Nanobody designs against a FinO-like protein

The target was the fertility inhibition FinO-like protein from Cyanobacteriota.

Target sequence: MPTPGKLELTIKINEFPANVQTVENGWKQFDIDIGEQIVSVTLKPKVFKKLEQAQENYPMWVAAIAGQMGEKTEKGFVLKEPNVQTFEKKPKEPKEGAAPITSAAS

Starting nanobody, numbered sequentially rather than by an antibody scheme: QLQLVESGGGLVQAGGSMRLSCAASGSISNDRMGWHRQAPGKQRELVAAINRKSTADDDSVKGRFTISRDNTKNTVYLQMNSLKVEDTAVYYCARYQFRGGTAQTYWGQGTQVTVSS

Predicted complex (target, then binder):
Amino acid sequence: MPTPGKLELTIKINEFPANVQTVENGWKQFDIDIGEQIVSVTLKPKVFKKLEQAQENYPMWVAAIAGQMGEKTEKGFVLKEPNVQTFEKKPKEPKEGAAPITSAAS
Amino acid sequence: QLQLVESGGGLVQAGGSMRLSCAASGSISNDRMGWHRQAPGKQRELVAAINRKSTADDDSVKGRFTISRDNTKNTVYLQMNSLKVEDTAVYYCARYQFRGGTAQTYWGQGTQVTVSS
Repeated sequence: MPTPGKLELTIKINEFPANVQTVENGWKQFDIDIGEQIVSVTLKPKVFKKLEQAQENYPMWVAAIAGQMGEKTEKGFVLKEPNVQTFEKKPKEPKEGAAPITSAAS
Repeated sequence: QLQLVESGGGLVQAGGSMRLSCAASGSISNDRMGWHRQAPGKQRELVAAINRKSTADDDSVKGRFTISRDNTKNTVYLQMNSLKVEDTAVYYCARYQFRGGTAQTYWGQGTQVTVSS
């Protein structure tokens, strides 16, 4: 009898998901290509909102989508109990505006 | 509908520099814009982005690539310095629209960058 274990994993993305579908109860479903497999993710609207907020507010961001390995699918698996944490990629120093408007004394 | 056209790609030696341009058919003031790249057999990756306030670049190009914008020309640029063979890819300009819970990305057709050793 194998020892019981729990497989948890984290998928990182830095782009807003393509082809998001709204499914039962307003949940948002999308796929993530992790190379040789496609991971199906279904998020509660409140959790999906974190991705929307990152997309709206930051020039660059990373989302960590954490969950458990769930049911096998034809192309990969379902991510069970997914949750999302977003991180702003720290911005570079802003470019200064136009040349200063000074009484250019020197 | 806004159109994006990339230019400036080509062949460059490793260690060299190149500037890509992305001309938009309409105003891009205050838009979030980005540059992505895709090498053969690899997933497309975001390498630099700009919004109204700031810019950022991906760790894979850390400090070597700089995104900028000229709103009077409706053009976004990618300055690529210290180029490496692994930077060889098709580079795509993107404009991100996000409004009322709807996200839309507009893509250019891409420009090839080839870095030779």

All structures and binding changes here were computed by a model, not measured.

1. The D57P, F98M, A103G and Q104Y design was predicted to bind far more weakly than its parent, the starting nanobody. Binder F98 had rested against target F16, E52 and Q55, and binder A103 against the same F16, while binder D57 and Q104 had made little or no contact. The variant could not be placed reliably, and no single replacement could be blamed.

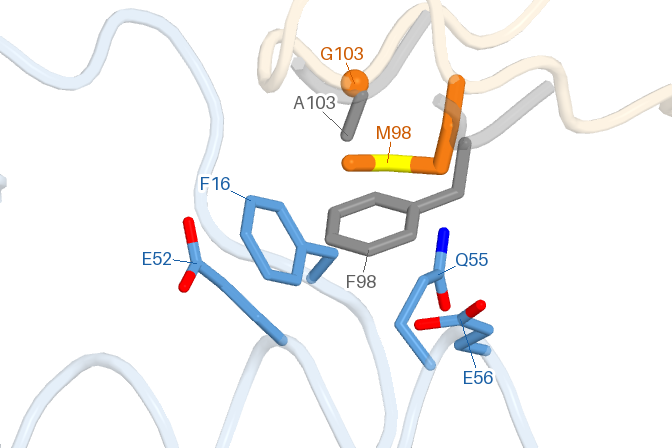
F98M and A103G on the parent's pose near target F16, E52 and Q55, with old side chains gray, new ones orange and target residues blue. Each close-up shows one of several predicted models, with close polar atoms joined by dashes; some don't hold up in repeat predictions, and the text doesn't count them.

2. After T55E, F98M, G100S and A103G, the binder was expected to hold the target far more loosely than the parent did. Binder T55 had shared a backbone hydrogen bond with target K92, and binder G100 had no steady partner. No dependable pose emerged. The recurrence of F98M and A103G suggested, without proving, a cost to reducing nonpolar cover over target F16.

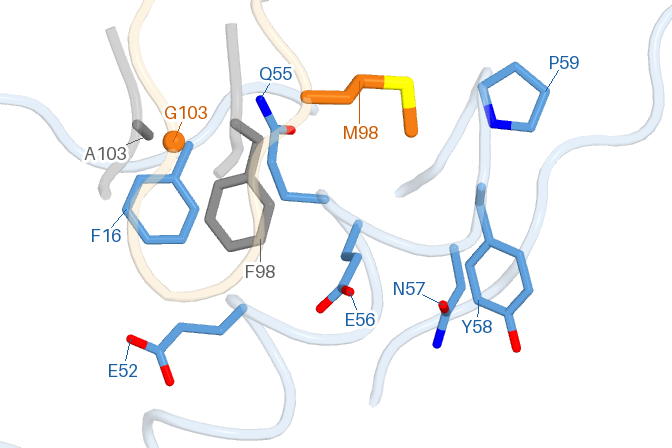
F98M and A103G near target F16, E52, Q55 and E56.

3. Versus the parent, the T55P, A56I, D57F and Y96D design was predicted to be a much weaker binder. Its placement was uncertain. Proline, which restricts the backbone and lacks an amide hydrogen, may have disturbed binder T55's bond to target K92. Alternatively, isoleucine may have crowded target M60, where binder A56 had fitted. Binder D57 and Y96 had only grazed the target.

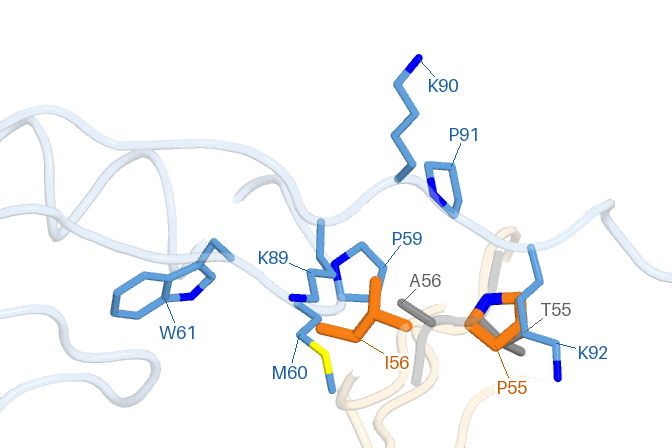
A56I and T55P on the parent's pose near target M60, K89 and K92.

4. Together, N51I, K53I, S54F and D57F made the modelled binder stick far less tightly. Of these CDR2 residues, only N51 had sat firmly against the target, at P59. Making a polar loop so hydrophobic may have changed its shape, but there was no trustworthy pose to confirm that.

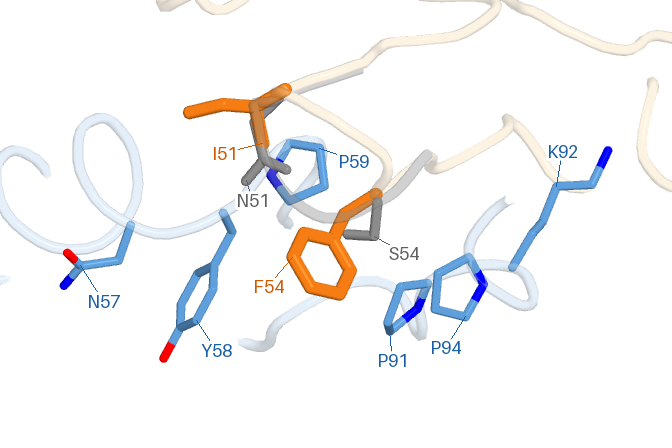
N51I and S54F on the parent's pose near target P59, P91 and K92.

5. With R32S, N51S, S54Y and T55Q, the binder was predicted to hold the target much less firmly. In CDR1, R32 had hydrogen-bonded to target Q55 and the backbone of target P59, a proline that binder N51 also touched. Serines were plausibly too short to preserve this cluster, although the new contacts were unresolved and the other replacements could have contributed.

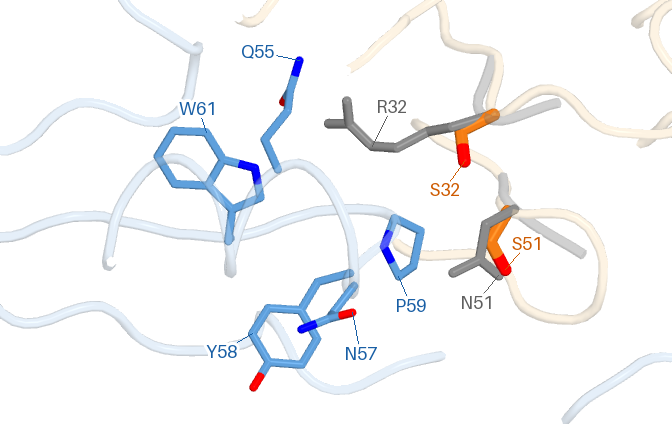
N51S and R32S on the parent's pose near target Q55 and P59.

6. The D57Y design's affinity was estimated to be far lower than the parent's. Binder D57 had only brushed target M60, K89 and K92, and the variant had no reliable pose, so contacts did not explain the loss. A small acidic residue may have suited the nearby lysines or supported CDR2's shape.

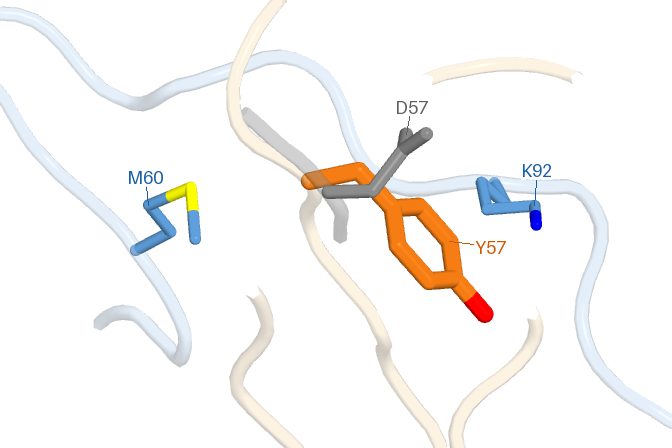
D57Y on the parent's pose near target M60 and K92.

7. Set against the parent, the D58E design was predicted to bind more weakly. Binder D58 had lightly touched target N14, M60 and K89. Glutamate kept the charge and added a methylene, pointing to length as the problem, though its position could not be established.

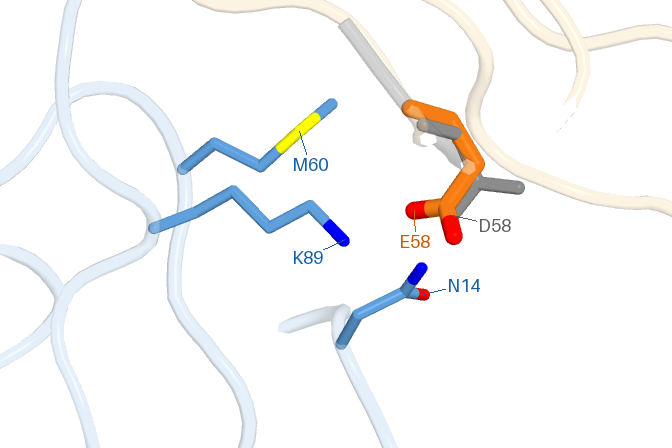
D58E near target N14, M60 and K89.

8. After R32K, the modelled binder held the target far more tightly than the parent did. Lysine kept arginine's hydrogen bonds to target Q55 and the P59 backbone, and added bonds to the backbone of target Q55 and Y58. The pose shifted, bringing binder A56 against target P59. The compact ammonium group probably fitted among the backbone carbonyls better than a broad guanidinium. This design became the parent.

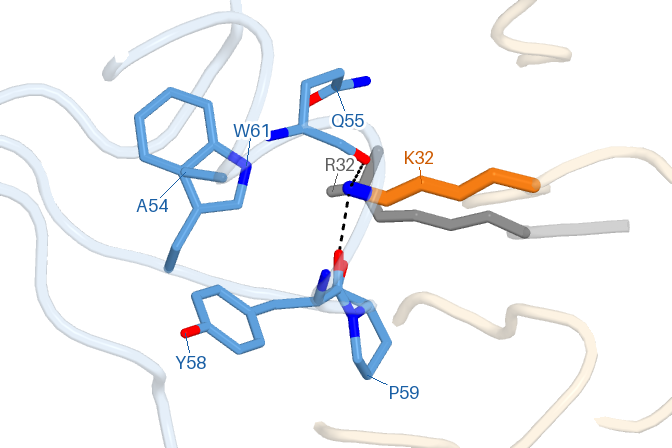
R32K near target Q55, Y58 and P59.

9. Versus the new parent, the A49K and N51V design was expected to be a much weaker binder. Both original CDR2 residues had lain against target P59. The variant found no convincing placement, perhaps because a long, charged lysine or a branched valine fitted poorly beside the proline ring.

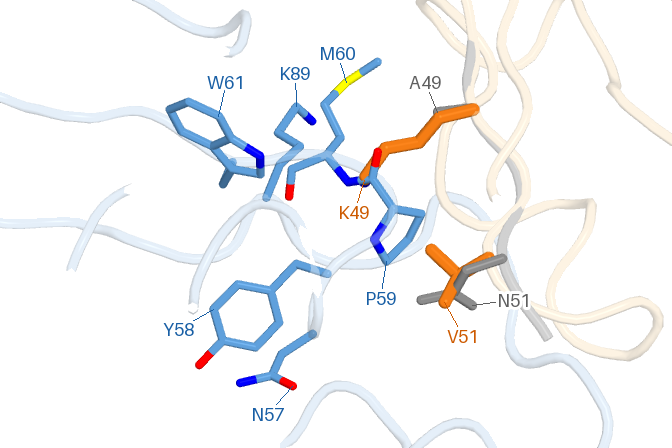
N51V and A49K on the parent's pose near target P59 and M60.

10. A49T alone made the binder stick far less tightly in the prediction. Binder A49's methyl group had met target P59, whereas threonine's contacts could not be determined. Together with the lysine design, this suggested little room for anything larger than alanine.

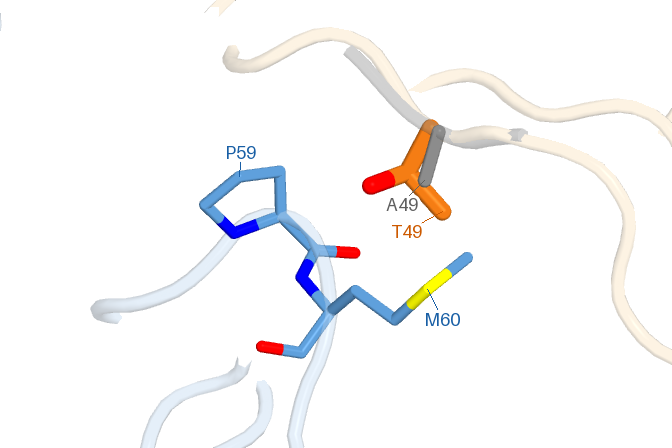
A49T on the parent's pose near target P59 and M60.

11. With D58L and A103L, the binder was computed to hold the target far less firmly. Binder D58 had skimmed target N14 and M60, and binder A103 had leaned on target F16. No reliable pose separated the effects, though the earlier D58E result cast suspicion on enlarging position 58.

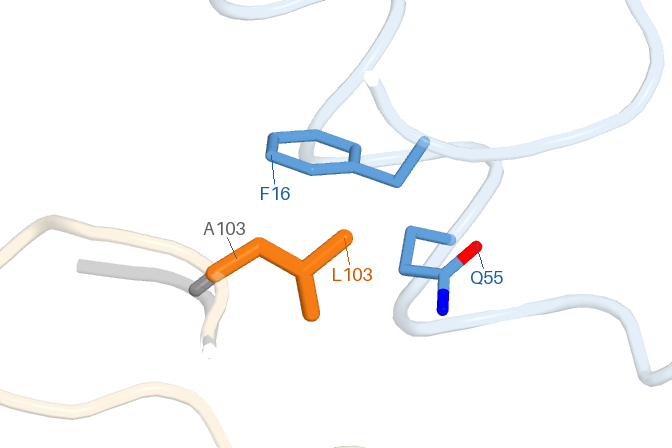
A103L on the parent's pose near target F16 and Q55.

12. The A56E and F98K design's affinity was estimated to be lower than the parent's. Binder A56 had touched target P59, and binder F98 target E52 and E56, but neither charged replacement kept a steady contact. In the shifted pose, binder R52 gained a salt bridge to target E56 while binder D59 lost its bridge to target K89. Nonpolar packing seemed more useful here than charge, even beside the target's glutamates.

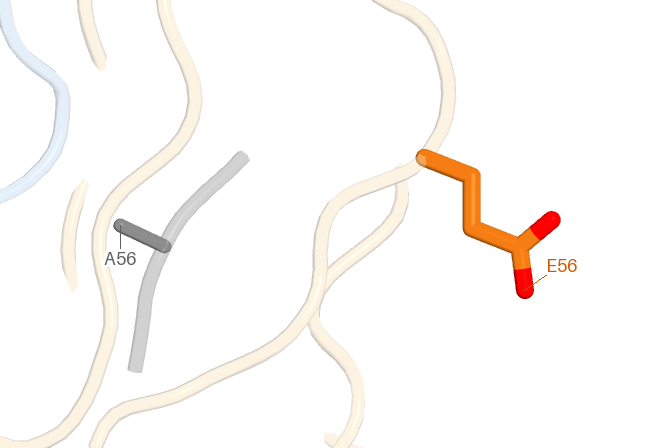
A56E with the parent laid onto the new pose and no target residue close enough to draw.

13. The T55A and F98L design was predicted to bind more tightly than the parent. As the pose moved, binder L98 kept phenylalanine's contacts with target E52 and E56 and also reached target F16 and Q55. Binder A55 gave up threonine's packing against target K95, and binder A56 left target P59. Leucine's fit was a plausible cause, but neither replacement was tested alone. Both were carried forward.

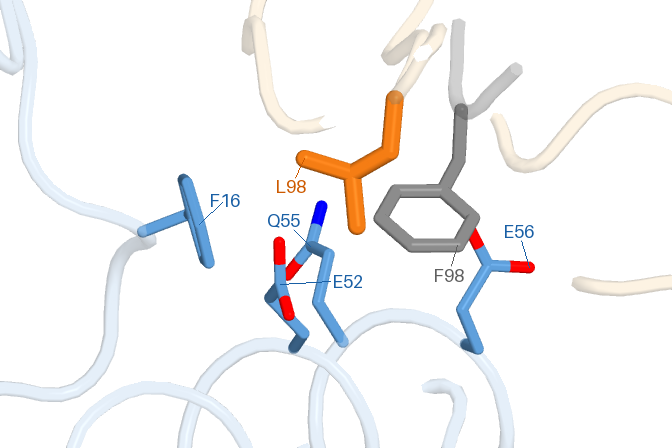
F98L near target F16, E52, Q55 and E56.

14. After S54G, T102I, A103L and Q104T, the binder was expected to grip the target more tightly than the parent did. In CDR3, I102 reached target V20, where threonine had lacked a steady partner, and L103 added target Q55 to alanine's contact with target F16. Binder G54 lost serine's packing against target P91, and position 104 stayed unengaged. The pose shifted: binder L46 met target E15 and binder D58 hydrogen-bonded to target N14, while binder H36 lost its packing and R44 its salt bridge with target E15, and binder K32 lost a bond to target Q55. Broader hydrophobic contact may have outweighed those losses. All four replacements entered the parent.

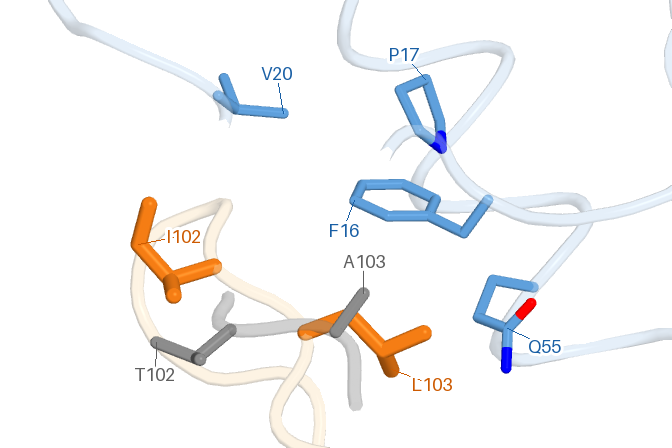
A103L and T102I near target F16, V20 and Q55.

15. Versus the parent, the N30K design was predicted to be about as good a binder. Neither asparagine nor lysine at this CDR1 position made steady contact with the target, which probably left the added charge with little to do. It was not kept.

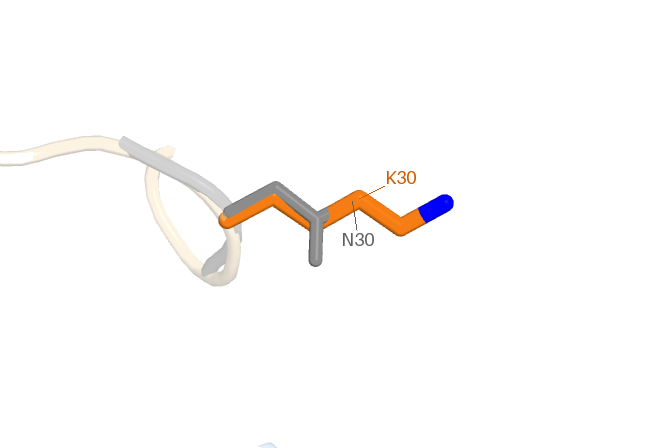
N30K with the parent laid onto the new pose and no target residue close enough to draw.

16. Put simply, L103G made the modelled binder stick less tightly. Leucine had covered target F16 and Q55, whereas glycine only grazed that F16. Binder I102 also left target V20 and binder A56 left target M60, although some contacts returned, including binder K32's bond to target Q55. This supported a role for a nonpolar side chain at 103, and leucine stayed.

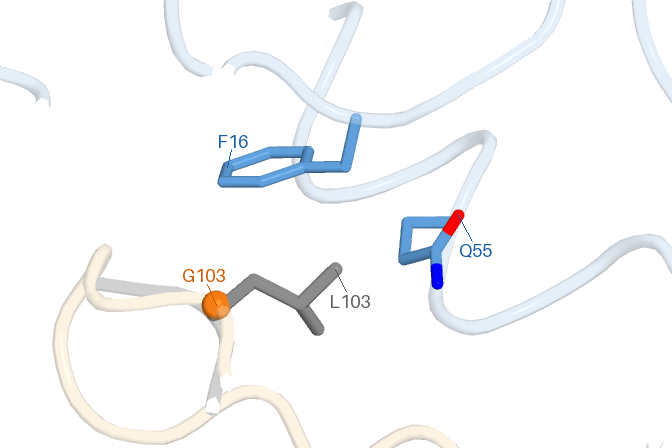
L103G near target F16 and Q55.

17. With D58G, the binder was predicted to hold the target about as firmly as before. Glycine gave up aspartate's hydrogen bond to target N14 and most of its contact with target M60, so these appeared dispensable. Given the glutamate and leucine designs, avoiding bulk seemed to matter more. The parent kept D58.

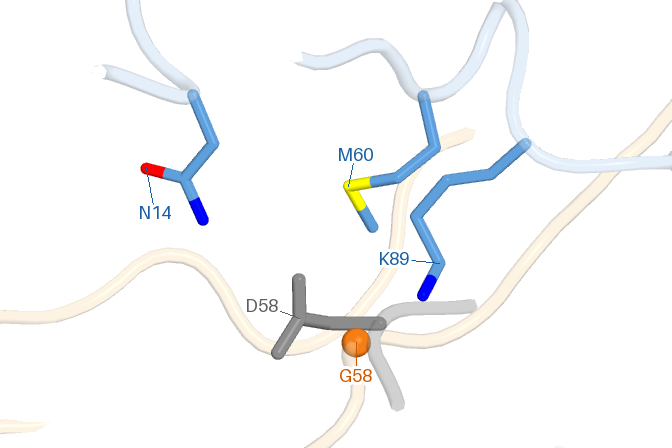
D58G near target N14, M60 and K89.

18. The K32R, N51D, K53Y and G101E design's affinity was estimated to be lower than the parent's. Arginine lost lysine's bonds to the backbone of target Q55 and Y58. Binder D51 still touched target P59, and binder Y53 settled against target N57. Binder E101 traded glycine's backbone bond to target E52 for packing against target F48 and a salt bridge to target K28, but brought its negative charge near that E52. Despite new framework contacts, the shifted pose cost binder L98, I102 and L103 some packing. Reversing R32K was a likely contributor, though not isolated here.

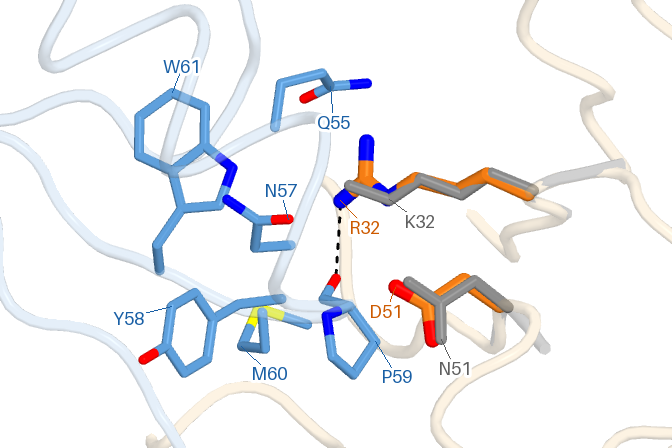
K32R and N51D near target Q55, Y58 and P59, with the parent laid onto the new pose.

Design 14 was the best overall, carrying R32K, S54G, T55A, F98L, T102I, A103L and Q104T. It had a confidently modelled interface and was predicted to bind far better than the starting nanobody.

Final sequence: QLQLVESGGGLVQAGGSMRLSCAASGSISNDKMGWHRQAPGKQRELVAAINRKGAADDDSVKGRFTISRDNTKNTVYLQMNSLKVEDTAVYYCARYQLRGGILTTYWGQGTQVTVSS

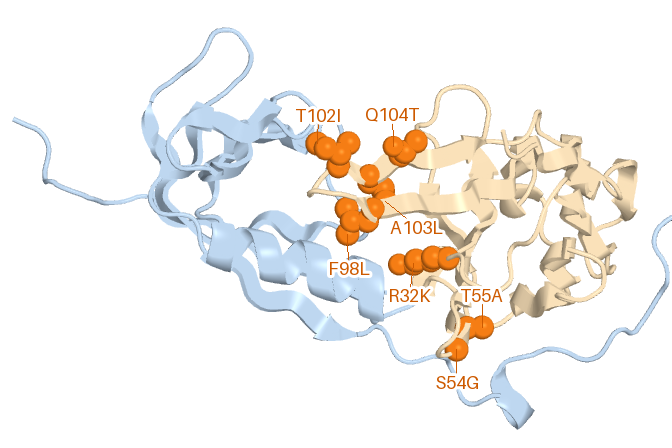
The final complex, with the target pale blue, the binder pale orange and side chains that differ from the start as orange spheres.

The predictions favored lysine over arginine at binder position 32, donating hydrogen bonds to the backbone of target Q55, Y58 and P59. They also favored aliphatic side chains in CDR3, with L98 and L103 around target F16 and Q55, and I102 on target V20, although only L103 was probed alone. Compact binder residues A49, N51 and A56 lined target P59 and M60. From the framework, Q43 bonded to target D33, L46 covered target E15 and M60, and D59 paired with target K89.

The clearest things to avoid in the binder, by these predictions, were enlarging A49 or D58, putting tyrosine in place of D57, and stripping position 103 to glycine. Designs that loaded CDR2 with bulky hydrophobic residues or put charges at its packing positions also fared poorly, and a new salt bridge did not ensure tighter predicted binding.